The target was the antibiotic biosynthesis monooxygenase of Tessaracoccus antarcticus.

Target sequence: MDHMGQRIMGVVTAHVAPEREEEFLAGIREILAGEKPDGFLRYEVLRGRDGLWLIHSVWRDREAMSALRAQGKTPAALMLLDRVGATHSHDLFTIEVST

Starting nanobody, numbered sequentially along the chain: QVQLVESGGGLVQPGGSLRLSCAASGSISRVLPRGWYRQAPGKQRELVAHIPPSGVTRYADSVKGRFTISRDNAKNTVYLQMNSLKPEDTAVYYCNEVRIEGGGGLFGDAYAYESWGQGTQVTVSS

Computed backbone of the complex, before any changes:
Amino acid sequence: MDHMGQRIMGVVTAHVAPEREEEFLAGIREILAGEKPDGFLRYEVLRGRDGLWLIHSVWRDREAMSALRAQGKTPAALMLLDRVGATHSHDLFTIEVST
Amino acid sequence: QVQLVESGGGLVQPGGSLRLSCAASGSISRVLPRGWYRQAPGKQRELVAHIPPSGVTRYADSVKGRFTISRDNAKNTVYLQMNSLKPEDTAVYYCNEVRIEGGGGLFGDAYAYESWGQGTQVTVSS
């Protein structure tokens, strides 16, 4: 049940050394194997040039995405990024136009 | 709670072999690559070998060609076969596992829990 004007895209930008990419992808697949949370719609994991990777996640609304943060626990994605030595940043976007 | 139990350490002459085992308690299908680390006296803990759930095993340059990591999923056990041992391989060897719990999202609903074994001493005396 999608509401076009309220969907949120989370974006992780990461740089992963070529020799660590297989480990990175294996970890991503392990994380994604779990049951998807309420409000989650889809992921895209994109390989760019020069070790650039983008992880897009699409959510029904900002509240669904925000409710997942828990104190005192290490997010699995952060542990994975740190273990493979990736530099990374995170941004949130409102999806204004989609087909 | 996950318990990791290492075994197989000991005293060996240079050129000898040892096989380390790491048995993990419980049944779990979601883990980051499992592996072996080592720490010599006065040095930082370093990676020895990783074995992912799928994909290619990785080794530290100092052990390539001499050590082999493998696993038996039925026994939930990871092994490290160490051949052609050298005095510089002397260290406490630790098994490591990172389990993933929670949902399948990448933005705050999946959590990592890291476990270490108690360590097993490997001594290569010359």
């Amino acid at each position: 049940m999608d509401h076009m004007g309220q969907r949120i895209m989370g974006v992780v930008t990461a740089h992963v050394a070529p020799e660590r990419e297989e480990e990175f992808l294996a970890g991503i697949r392990e994380i994604l194997a779990g049951e998807k949370p309420d409000g989650f719609l889809r992921y895209e994991v994109l390989r760019g040039r020069d070790g650039l990777w983008l992880i897009h996640s699409v959510w029904r609304d900002r509240e669904a995405m925000s409710a997942l943060r828990a104190q005192g626990k290490t997010p699995a994605a952060l542990m994975l990024l740190d273990r493979v030595g990736a530099t990374h940043s995170h941004d949130l976007f409102t999806i204004e136009v989609s087909t | 709670q996950v318990q990791l139990v290492e075994s197989g350490g000991g005293l060996v002459q240079p050129g000898g072999s040892l096989r380390l085992s790491c048995a993990a308690s419980g049944s779990i299908s979601r883990v980051l690559p499992r592996g072996w680390y080592r720490q010599a006296p006065g040095k930082q803990r370093e990676l020895v070998a990783h074995i992912p759930p799928s994909g290619v095993t990785r080794y530290a340059d100092s052990v390539k060609g001499r050590f082999t990591i493998s696993r038996d999923n039925a026994k939930n056990t990871v092994y490290l076969q160490m051949n052609s041992l050298k005095p510089e391989d002397t260290a406490v060897y630790y098994c490591n596992e990172v389990r993933i719990e929670g949902g399948g999202g990448l933005f705050g609903d999946a959590y990592a829990y890291e476990s270490w074994g108690q360590g097993t001493q490997v001594t290569v005396s010359s």

All structures and all effects on binding described here came from computation, not from experiment.

## Step 1: Pro52 and Glu101

Changing the binder's proline 52 to phenylalanine and glutamate 101 to lysine was predicted to strengthen binding, and the variant became the parent for the next step. In CDR2, Pro52 had only grazed the target's Ala26, whereas Phe52 lay against the target's helical residues Glu23, Ala26, Gly27 and Leu80. Position 101 made no lasting contact in either form. The aromatic ring was thus the likelier contributor, although the changes were not separated.

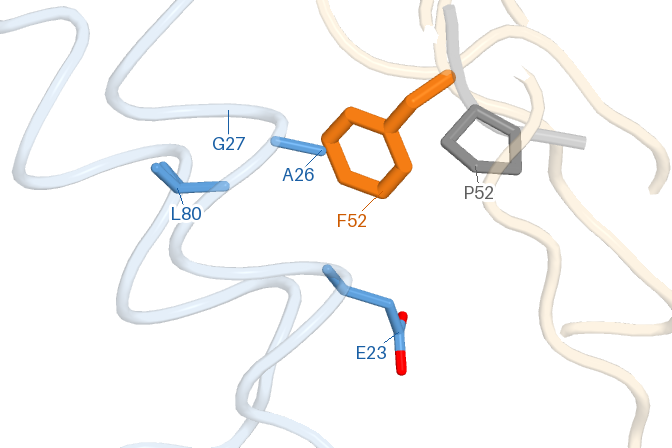
Proline 52 (gray) to phenylalanine (orange), with target residues Glu23, Ala26, Gly27 and Leu80 in blue. Throughout, dashed lines are the polar contacts of just the one model drawn; only those that persist from model to model count as bonds in the text.

## Step 2: Phe52

Changing phenylalanine 52 to serine greatly weakened predicted binding, so the parent was kept. The variant could not be placed reliably on the target. A small polar side chain presumably could not cover the surface around the target's Gly27 and Leu80 as the ring had.

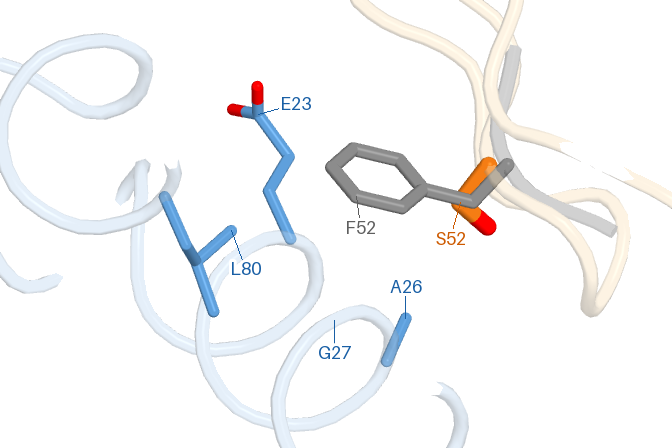
Phenylalanine 52 to serine, overlaid on the parent's pose beside target Glu23, Ala26, Gly27 and Leu80.

## Step 3: Gly102

The change of glycine 102 to methionine was predicted to weaken binding severely and was discarded. This CDR3 glycine had no stable target contact, and the variant had no dependable pose, so contacts did not explain the result. The loop may have needed glycine's flexibility or small size.

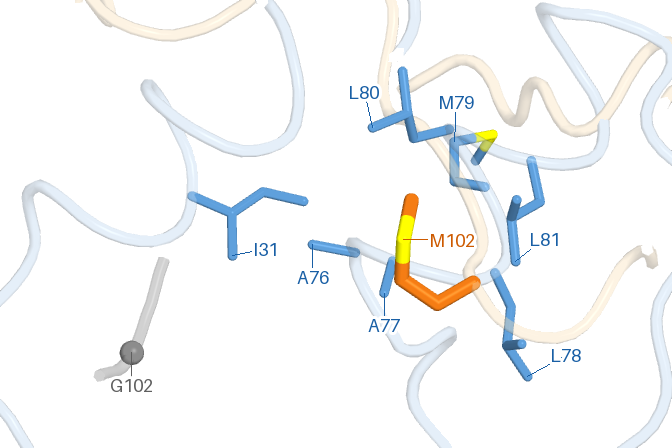
Glycine 102 to methionine, overlaid on the parent's pose near target Ile31 and Ala76 through Leu81.

## Step 4: Gly104 and Tyr111

Together, glycine 104 to phenylalanine and tyrosine 111 to aspartate sharply weakened predicted binding, and neither was retained. In the parent, Gly104 formed a main-chain hydrogen bond with the target's Glu35, and Tyr111 rested on the target's Lys73. The variant's position was uncertain. Crowding at 104, loss of the ring at 111, or both could have been responsible.

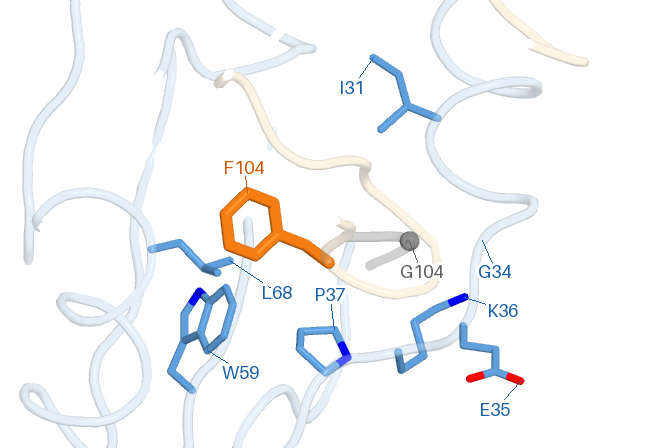
Glycine 104 to phenylalanine, overlaid on the parent's pose near target Gly34, Glu35, Lys36 and Pro37.

## Step 5: Gly104 and Tyr113

Binding was predicted to strengthen on changing glycine 104 to serine and tyrosine 113 to glutamate, and both were carried forward. Ser104 preserved the main-chain bond to the target's Glu35 and added a side-chain hydrogen bond to that residue's backbone. It also met the target's Leu32 and Gly34 and bonded through its own backbone to the target's Tyr43. Position 113 had no persistent contact before or after. A small hydroxyl-bearing side chain plausibly suited the exposed backbone of this target loop, though serine was not tested alone.

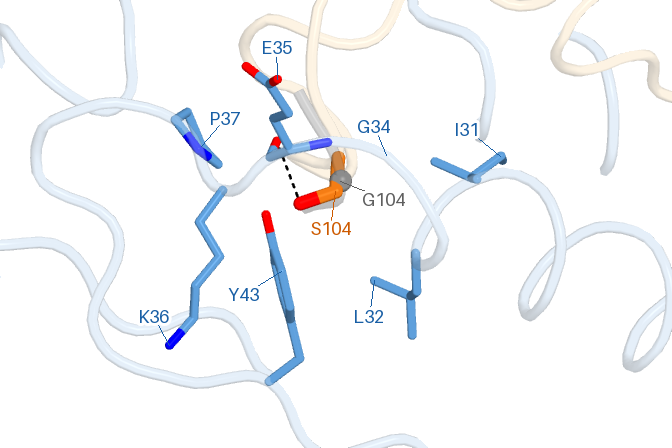
Glycine 104 to serine, with target Leu32, Gly34, Glu35 and Tyr43.

## Step 6: Leu32 and Val98

Changing the binder's leucine 32 to serine and valine 98 to leucine was predicted to weaken binding, leaving the parent in place. The CDR1 leucine had covered the target's Gly27, Ile31, Met79 and Leu80, while serine reached only Glu30. Leu98 sat more firmly on the target's Met79 than valine had, but this apparently did not repay the lost hydrophobic packing.

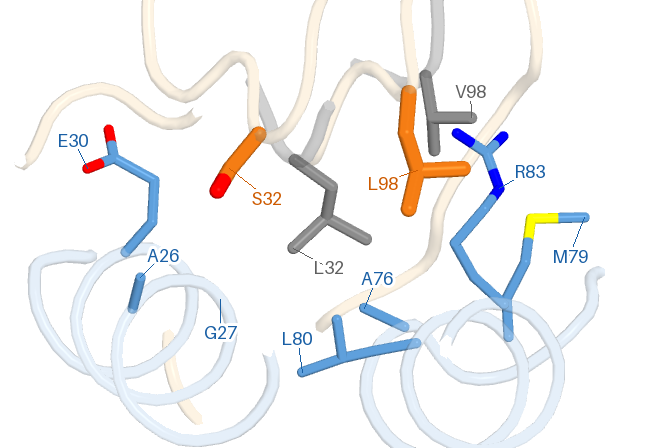
Leucine 32 to serine and valine 98 to leucine, with target Gly27, Glu30, Met79 and Leu80.

## Step 7: Val56 and Gly103

The pairing of valine 56 to isoleucine with glycine 103 to serine weakened predicted binding and was dropped. Ile56 kept valine's contact with the target's Glu22 but lost Glu23. Ser103 leaned on the target's Pro37, where glycine had brushed Ile31, Gly34 and Glu35. Either the lost contact or an altered CDR3 conformation might have outweighed the new packing.

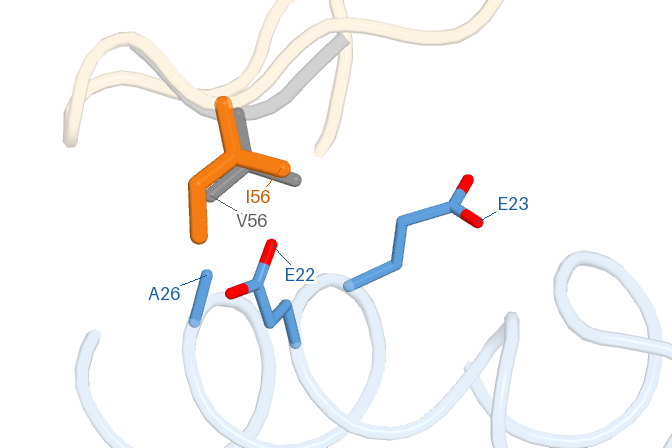
Valine 56 to isoleucine, with target Glu22, Glu23 and Ala26.

## Step 8: Ala110 and Glu113

Weaker binding was predicted for alanine 110 to glycine combined with glutamate 113 to tyrosine, and the parent stood. Gly110 maintained the main-chain hydrogen bond to the target's Ala76, and the restored Tyr113 found no regular partner. The changed residues' contacts therefore offered no explanation, although elsewhere the binder's Leu32 lost touch with the target's Leu80.

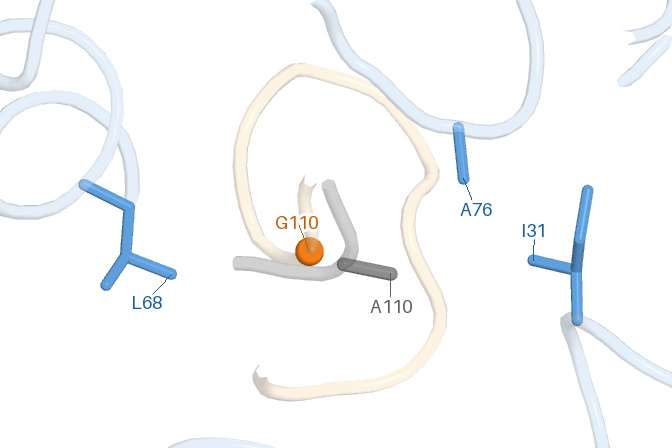
Alanine 110 to glycine, with target Ile31, Leu68 and Ala76.

## Step 9: Arg58

On its own, arginine 58 to histidine was predicted to strengthen binding, giving a new parent. Arg58 in CDR2 had formed a salt bridge with the target's Glu23, but also held its positive charge near the target's Arg20. His58 stayed in contact with both and hydrogen-bonded to Arg20. Replacing repulsion with a hydrogen bond from a largely neutral ring appeared to be worth more than the salt bridge.

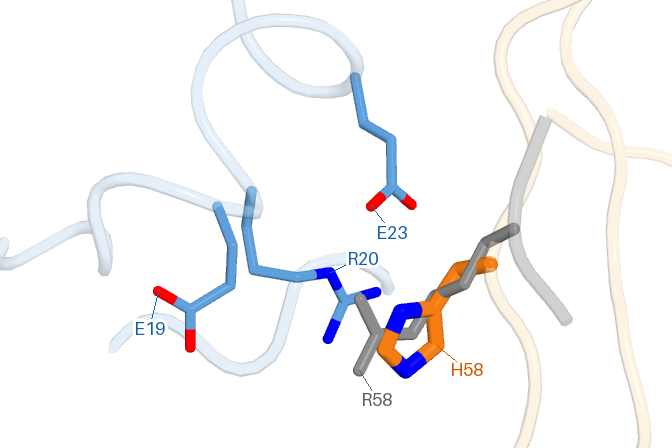
Arginine 58 to histidine, with target Glu19, Arg20 and Glu23.

## Step 10: Leu32 and Phe107

Predicted binding weakened when the binder's leucine 32 was changed to isoleucine and phenylalanine 107 to isoleucine, so neither was kept. Ile32 exchanged the target's Ile31 for Glu30 and Ala76. Phe107 in CDR3 had spanned the target's strand residues Gly10, Val11, Val12 and His90, whereas Ile107 met Val12 and Leu78. A branched side chain probably covered the strands less well than a flat ring, though either change could have contributed.

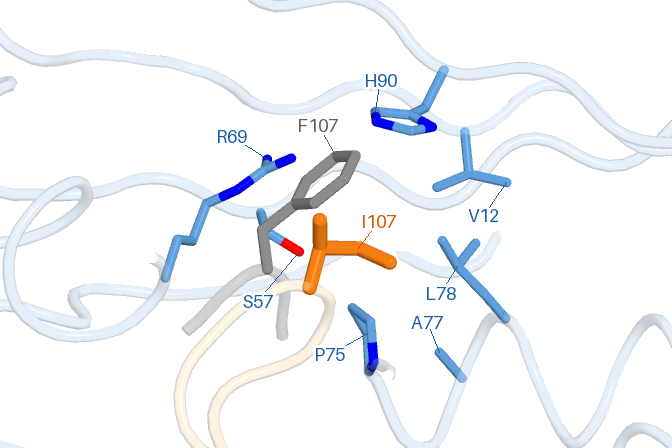
Phenylalanine 107 to isoleucine, with target Val12, Leu78 and His90.

## Step 11: Gly105

Changing glycine 105 to aspartate was predicted to weaken binding greatly, and the parent was retained. Glycine had sat loosely beside the target's Pro37, Phe40 and Trp59. Aspartate gained hydrogen bonds to the target's Tyr43 and pressed against Trp59. The cost of stripping water from a carboxylate in such nonpolar surroundings may have exceeded the value of those bonds.

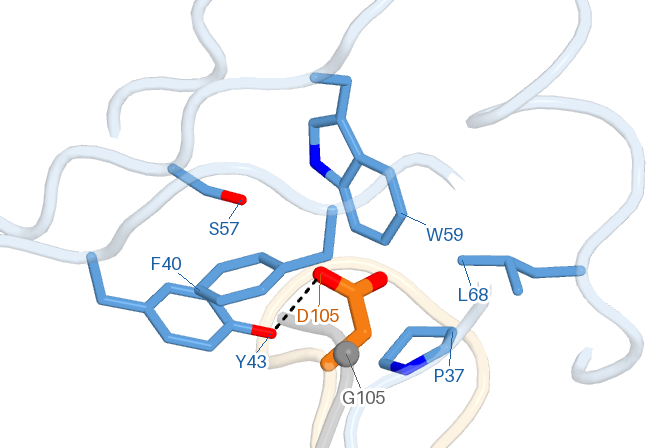
Glycine 105 to aspartate, with target Pro37, Phe40, Tyr43 and Trp59.

## Step 12: Leu106

Shortening leucine 106 to alanine left predicted binding essentially unchanged, and the parent kept leucine. Alanine gave up the target's Leu32 and Phe40 and a backbone hydrogen bond to Ser57, but still touched Tyr43 and bonded to Trp59. Nearby, the binder's Phe107 and Gly108 gained contacts with the target's Met65 and Ala70, respectively. Either the leucine side chain contributed little or the loop compensated for its removal.

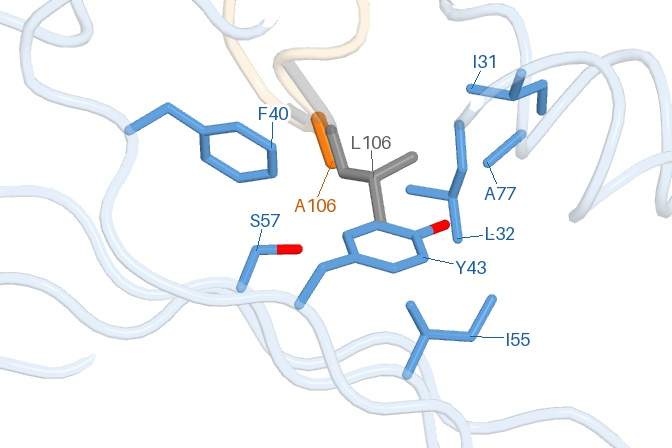
Leucine 106 to alanine, with target Leu32, Phe40, Tyr43 and Ser57.

## Step 13: Pro33 and Asp109

Much weaker binding was predicted for proline 33 to glutamate with aspartate 109 to serine, and the pair was set aside. Glu33 turned proline's packing against the target's Arg83 into a salt bridge, while the binder's His50 lost its contact with that arginine. Ser109 only skimmed the target's Pro37 and Leu68, on which aspartate had rested. The new charge pair seemingly could not offset the looser packing or the loss of proline's rigidity.

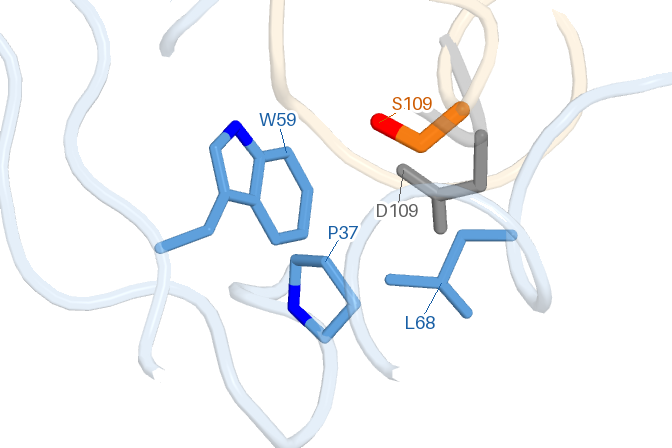
Aspartate 109 to serine, with target Pro37, Trp59 and Leu68.

## Step 14: Val56 and Glu114

The changes valine 56 to isoleucine and glutamate 114 to aspartate were predicted to weaken binding markedly and were not adopted. Ile56 still met the target's Glu22 and Glu23, and Asp114 kept the salt bridge to Arg83, so these contacts did not account for the loss. The shorter acid might have disturbed the arrangement around that arginine, which again parted from the binder's His50.

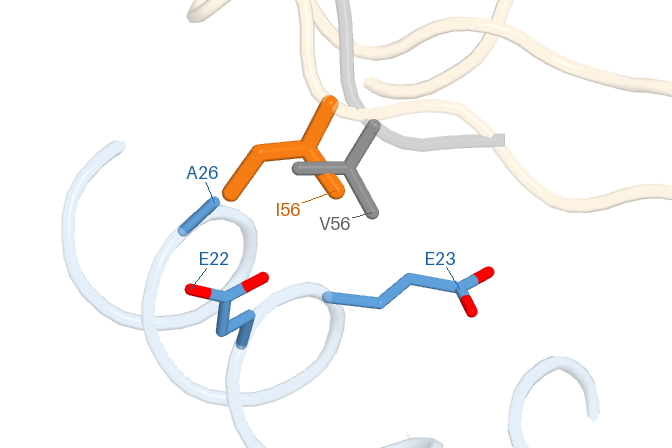
Valine 56 to isoleucine, beside target Glu22, Glu23 and Ala26.

## Step 15: His50

Changing histidine 50 to asparagine greatly weakened predicted binding, so histidine stayed. His50 had linked two target helices by hydrogen-bonding to Glu23 and lying against Arg83. Asn50 held neither partner. Although asparagine can also form hydrogen bonds, it probably lacked the reach and ring surface needed here.

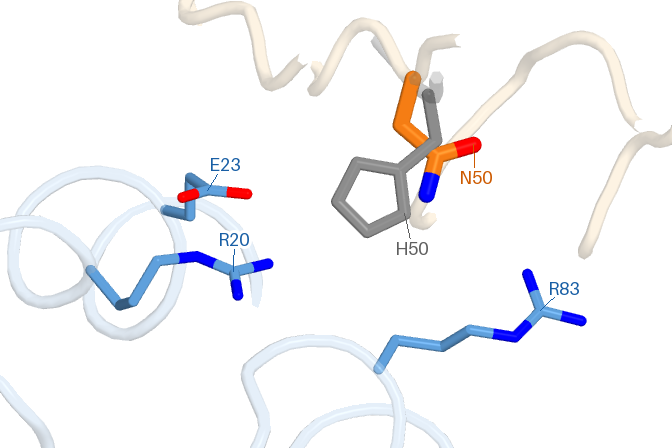
Histidine 50 to asparagine, with target Arg20, Glu23 and Arg83.

## Step 16: Val56 and Asn96

Binding was predicted to weaken sharply with valine 56 to tyrosine and asparagine 96 to aspartate, and the parent remained. Tyr56 touched the same target glutamates as valine, while Asp96 converted a hydrogen bond with the target's Arg83 into a salt bridge. The binder's Phe52 lost contact with the target's Gly27. Added bulk in CDR2, or another acid competing with the binder's Glu114 for Arg83, could have been the cause.

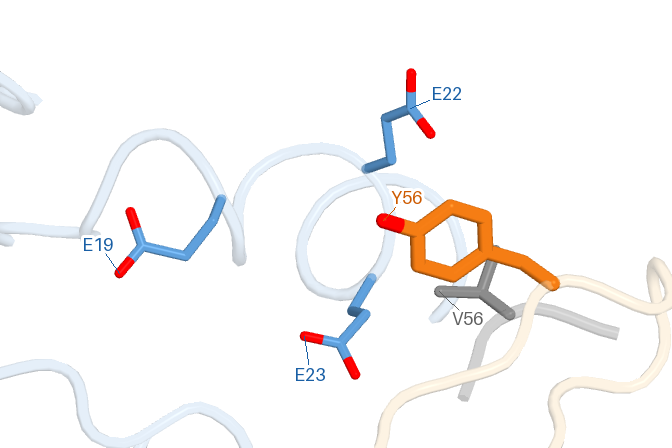
Valine 56 to tyrosine, with target Glu19, Glu22 and Glu23.

## Step 17: His58 and Tyr111

Returning histidine 58 to arginine while changing tyrosine 111 to aspartate was predicted to weaken binding severely, and both were rejected. Arg58 recovered its salt bridge to the target's Glu23 along with its unfavorable proximity to Arg20. Asp111 touched the target's Lys73 without forming a salt bridge and lost tyrosine's contact with Ala70. Step 9 suggested that arginine explained part of the loss, and removing the aromatic ring may have added to it.

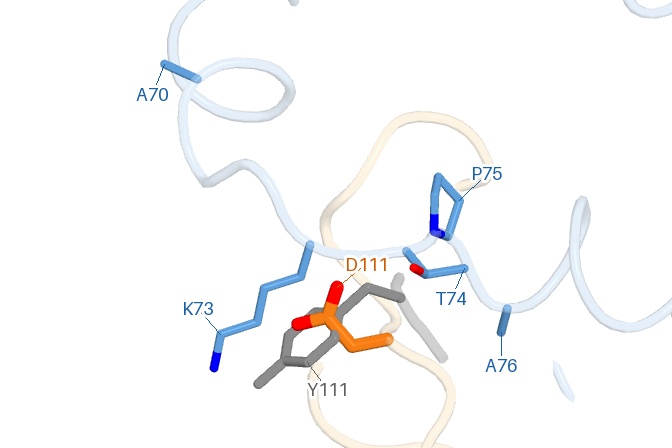
Tyrosine 111 to aspartate, with target Ala70, Lys73 and Thr74.

## Step 18: Phe107

The single change of phenylalanine 107 to asparagine gave far weaker predicted binding and was not carried forward. All its packing against the target's Gly10, Val11, Val12 and His90 disappeared, replaced by a backbone hydrogen bond to Arg69. In agreement with step 10, these strands appeared to favor a broad nonpolar ring.

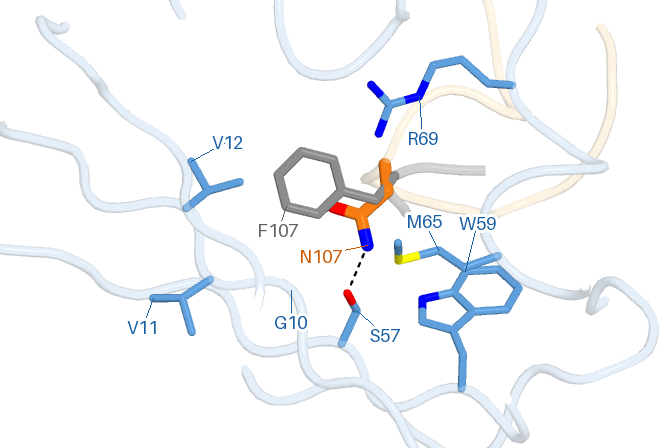
Phenylalanine 107 to asparagine, with target Gly10, Val11, Val12 and Arg69.

## Step 19: Pro53 and Ser54

Changing proline 53 to tryptophan and serine 54 to threonine was predicted to weaken binding greatly, so the parent was kept. Proline had contacted the target's Glu30, whereas Trp53 lay on Ala26 and Gly27; position 54 remained at the fringe of the interface. The binder's Arg30, Leu32 and His50 lost contacts with the target's Gly34, Ile31 and Glu23, respectively, suggesting that the bulky indole displaced its neighbors.

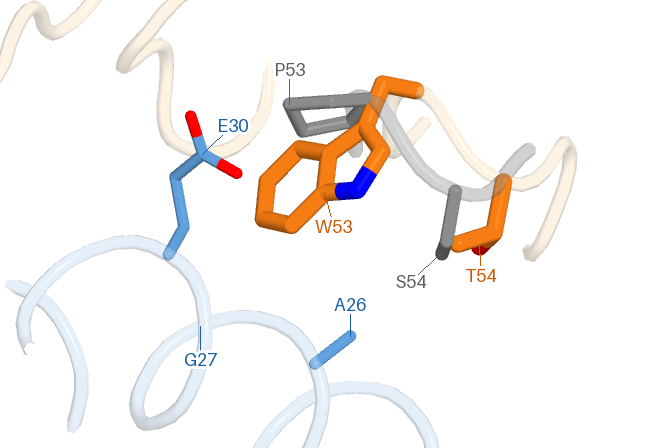
Proline 53 to tryptophan and serine 54 to threonine, with target Ala26, Gly27 and Glu30.

## What the predictions favored

The best design was the parent established in step 9, with a confidently modelled interface and much stronger predicted binding than the start. It carried Phe52, His58, Lys101, Ser104 and Glu113, of which Lys101 and Glu113 had no demonstrated role of their own.

Final sequence: QVQLVESGGGLVQPGGSLRLSCAASGSISRVLPRGWYRQAPGKQRELVAHIFPSGVTHYADSVKGRFTISRDNAKNTVYLQMNSLKPEDTAVYYCNEVRIKGGSGLFGDAYAEESWGQGTQVTVSS

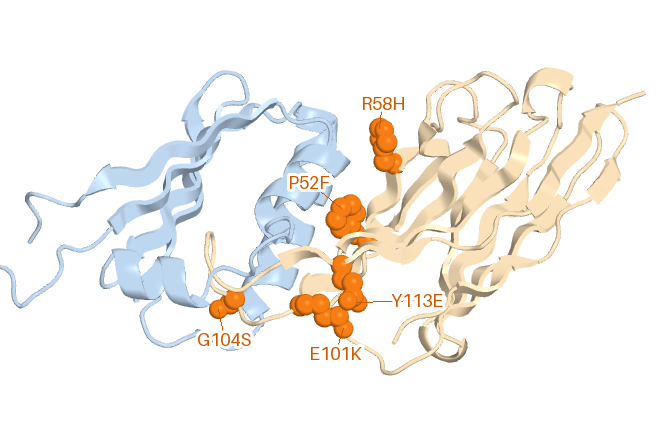
The final complex, with the target pale blue, the binder pale orange and side chains differing from the start as orange spheres.

Along the target's helices, the predictions favored nonpolar packing by the binder's Phe52 and, less certainly, Leu32 over Gly27 and Leu80. Histidines suited the adjoining charged surface, with binder His50 linking target Glu23 and Arg83, and binder His58 bonding to target Arg20. The binder's Tyr37, Asn96 and Glu114 supplied polar partners for Arg83.

In CDR3, the predictions favored an aromatic ring at 107 against the target's strands, a small hydrogen-bonding residue at 104 beside the target's Glu35, and probably tyrosine at 111. Main-chain bonds from binder positions 106, 110 and 112 also held the loop, and 106 tolerated a smaller side chain.

The predictions argued against bulk at binder position 102, an acid at 105, arginine at 58 and small polar residues at 50, 52 or 107. Larger residues at 53 or 56 and extra acids around the target's Arg83 also fared poorly, though they were tried only in paired changes. Overall, a new salt bridge or hydrogen bond did not ensure stronger predicted binding, and close packing with compatible neighboring charges seemed the better guide.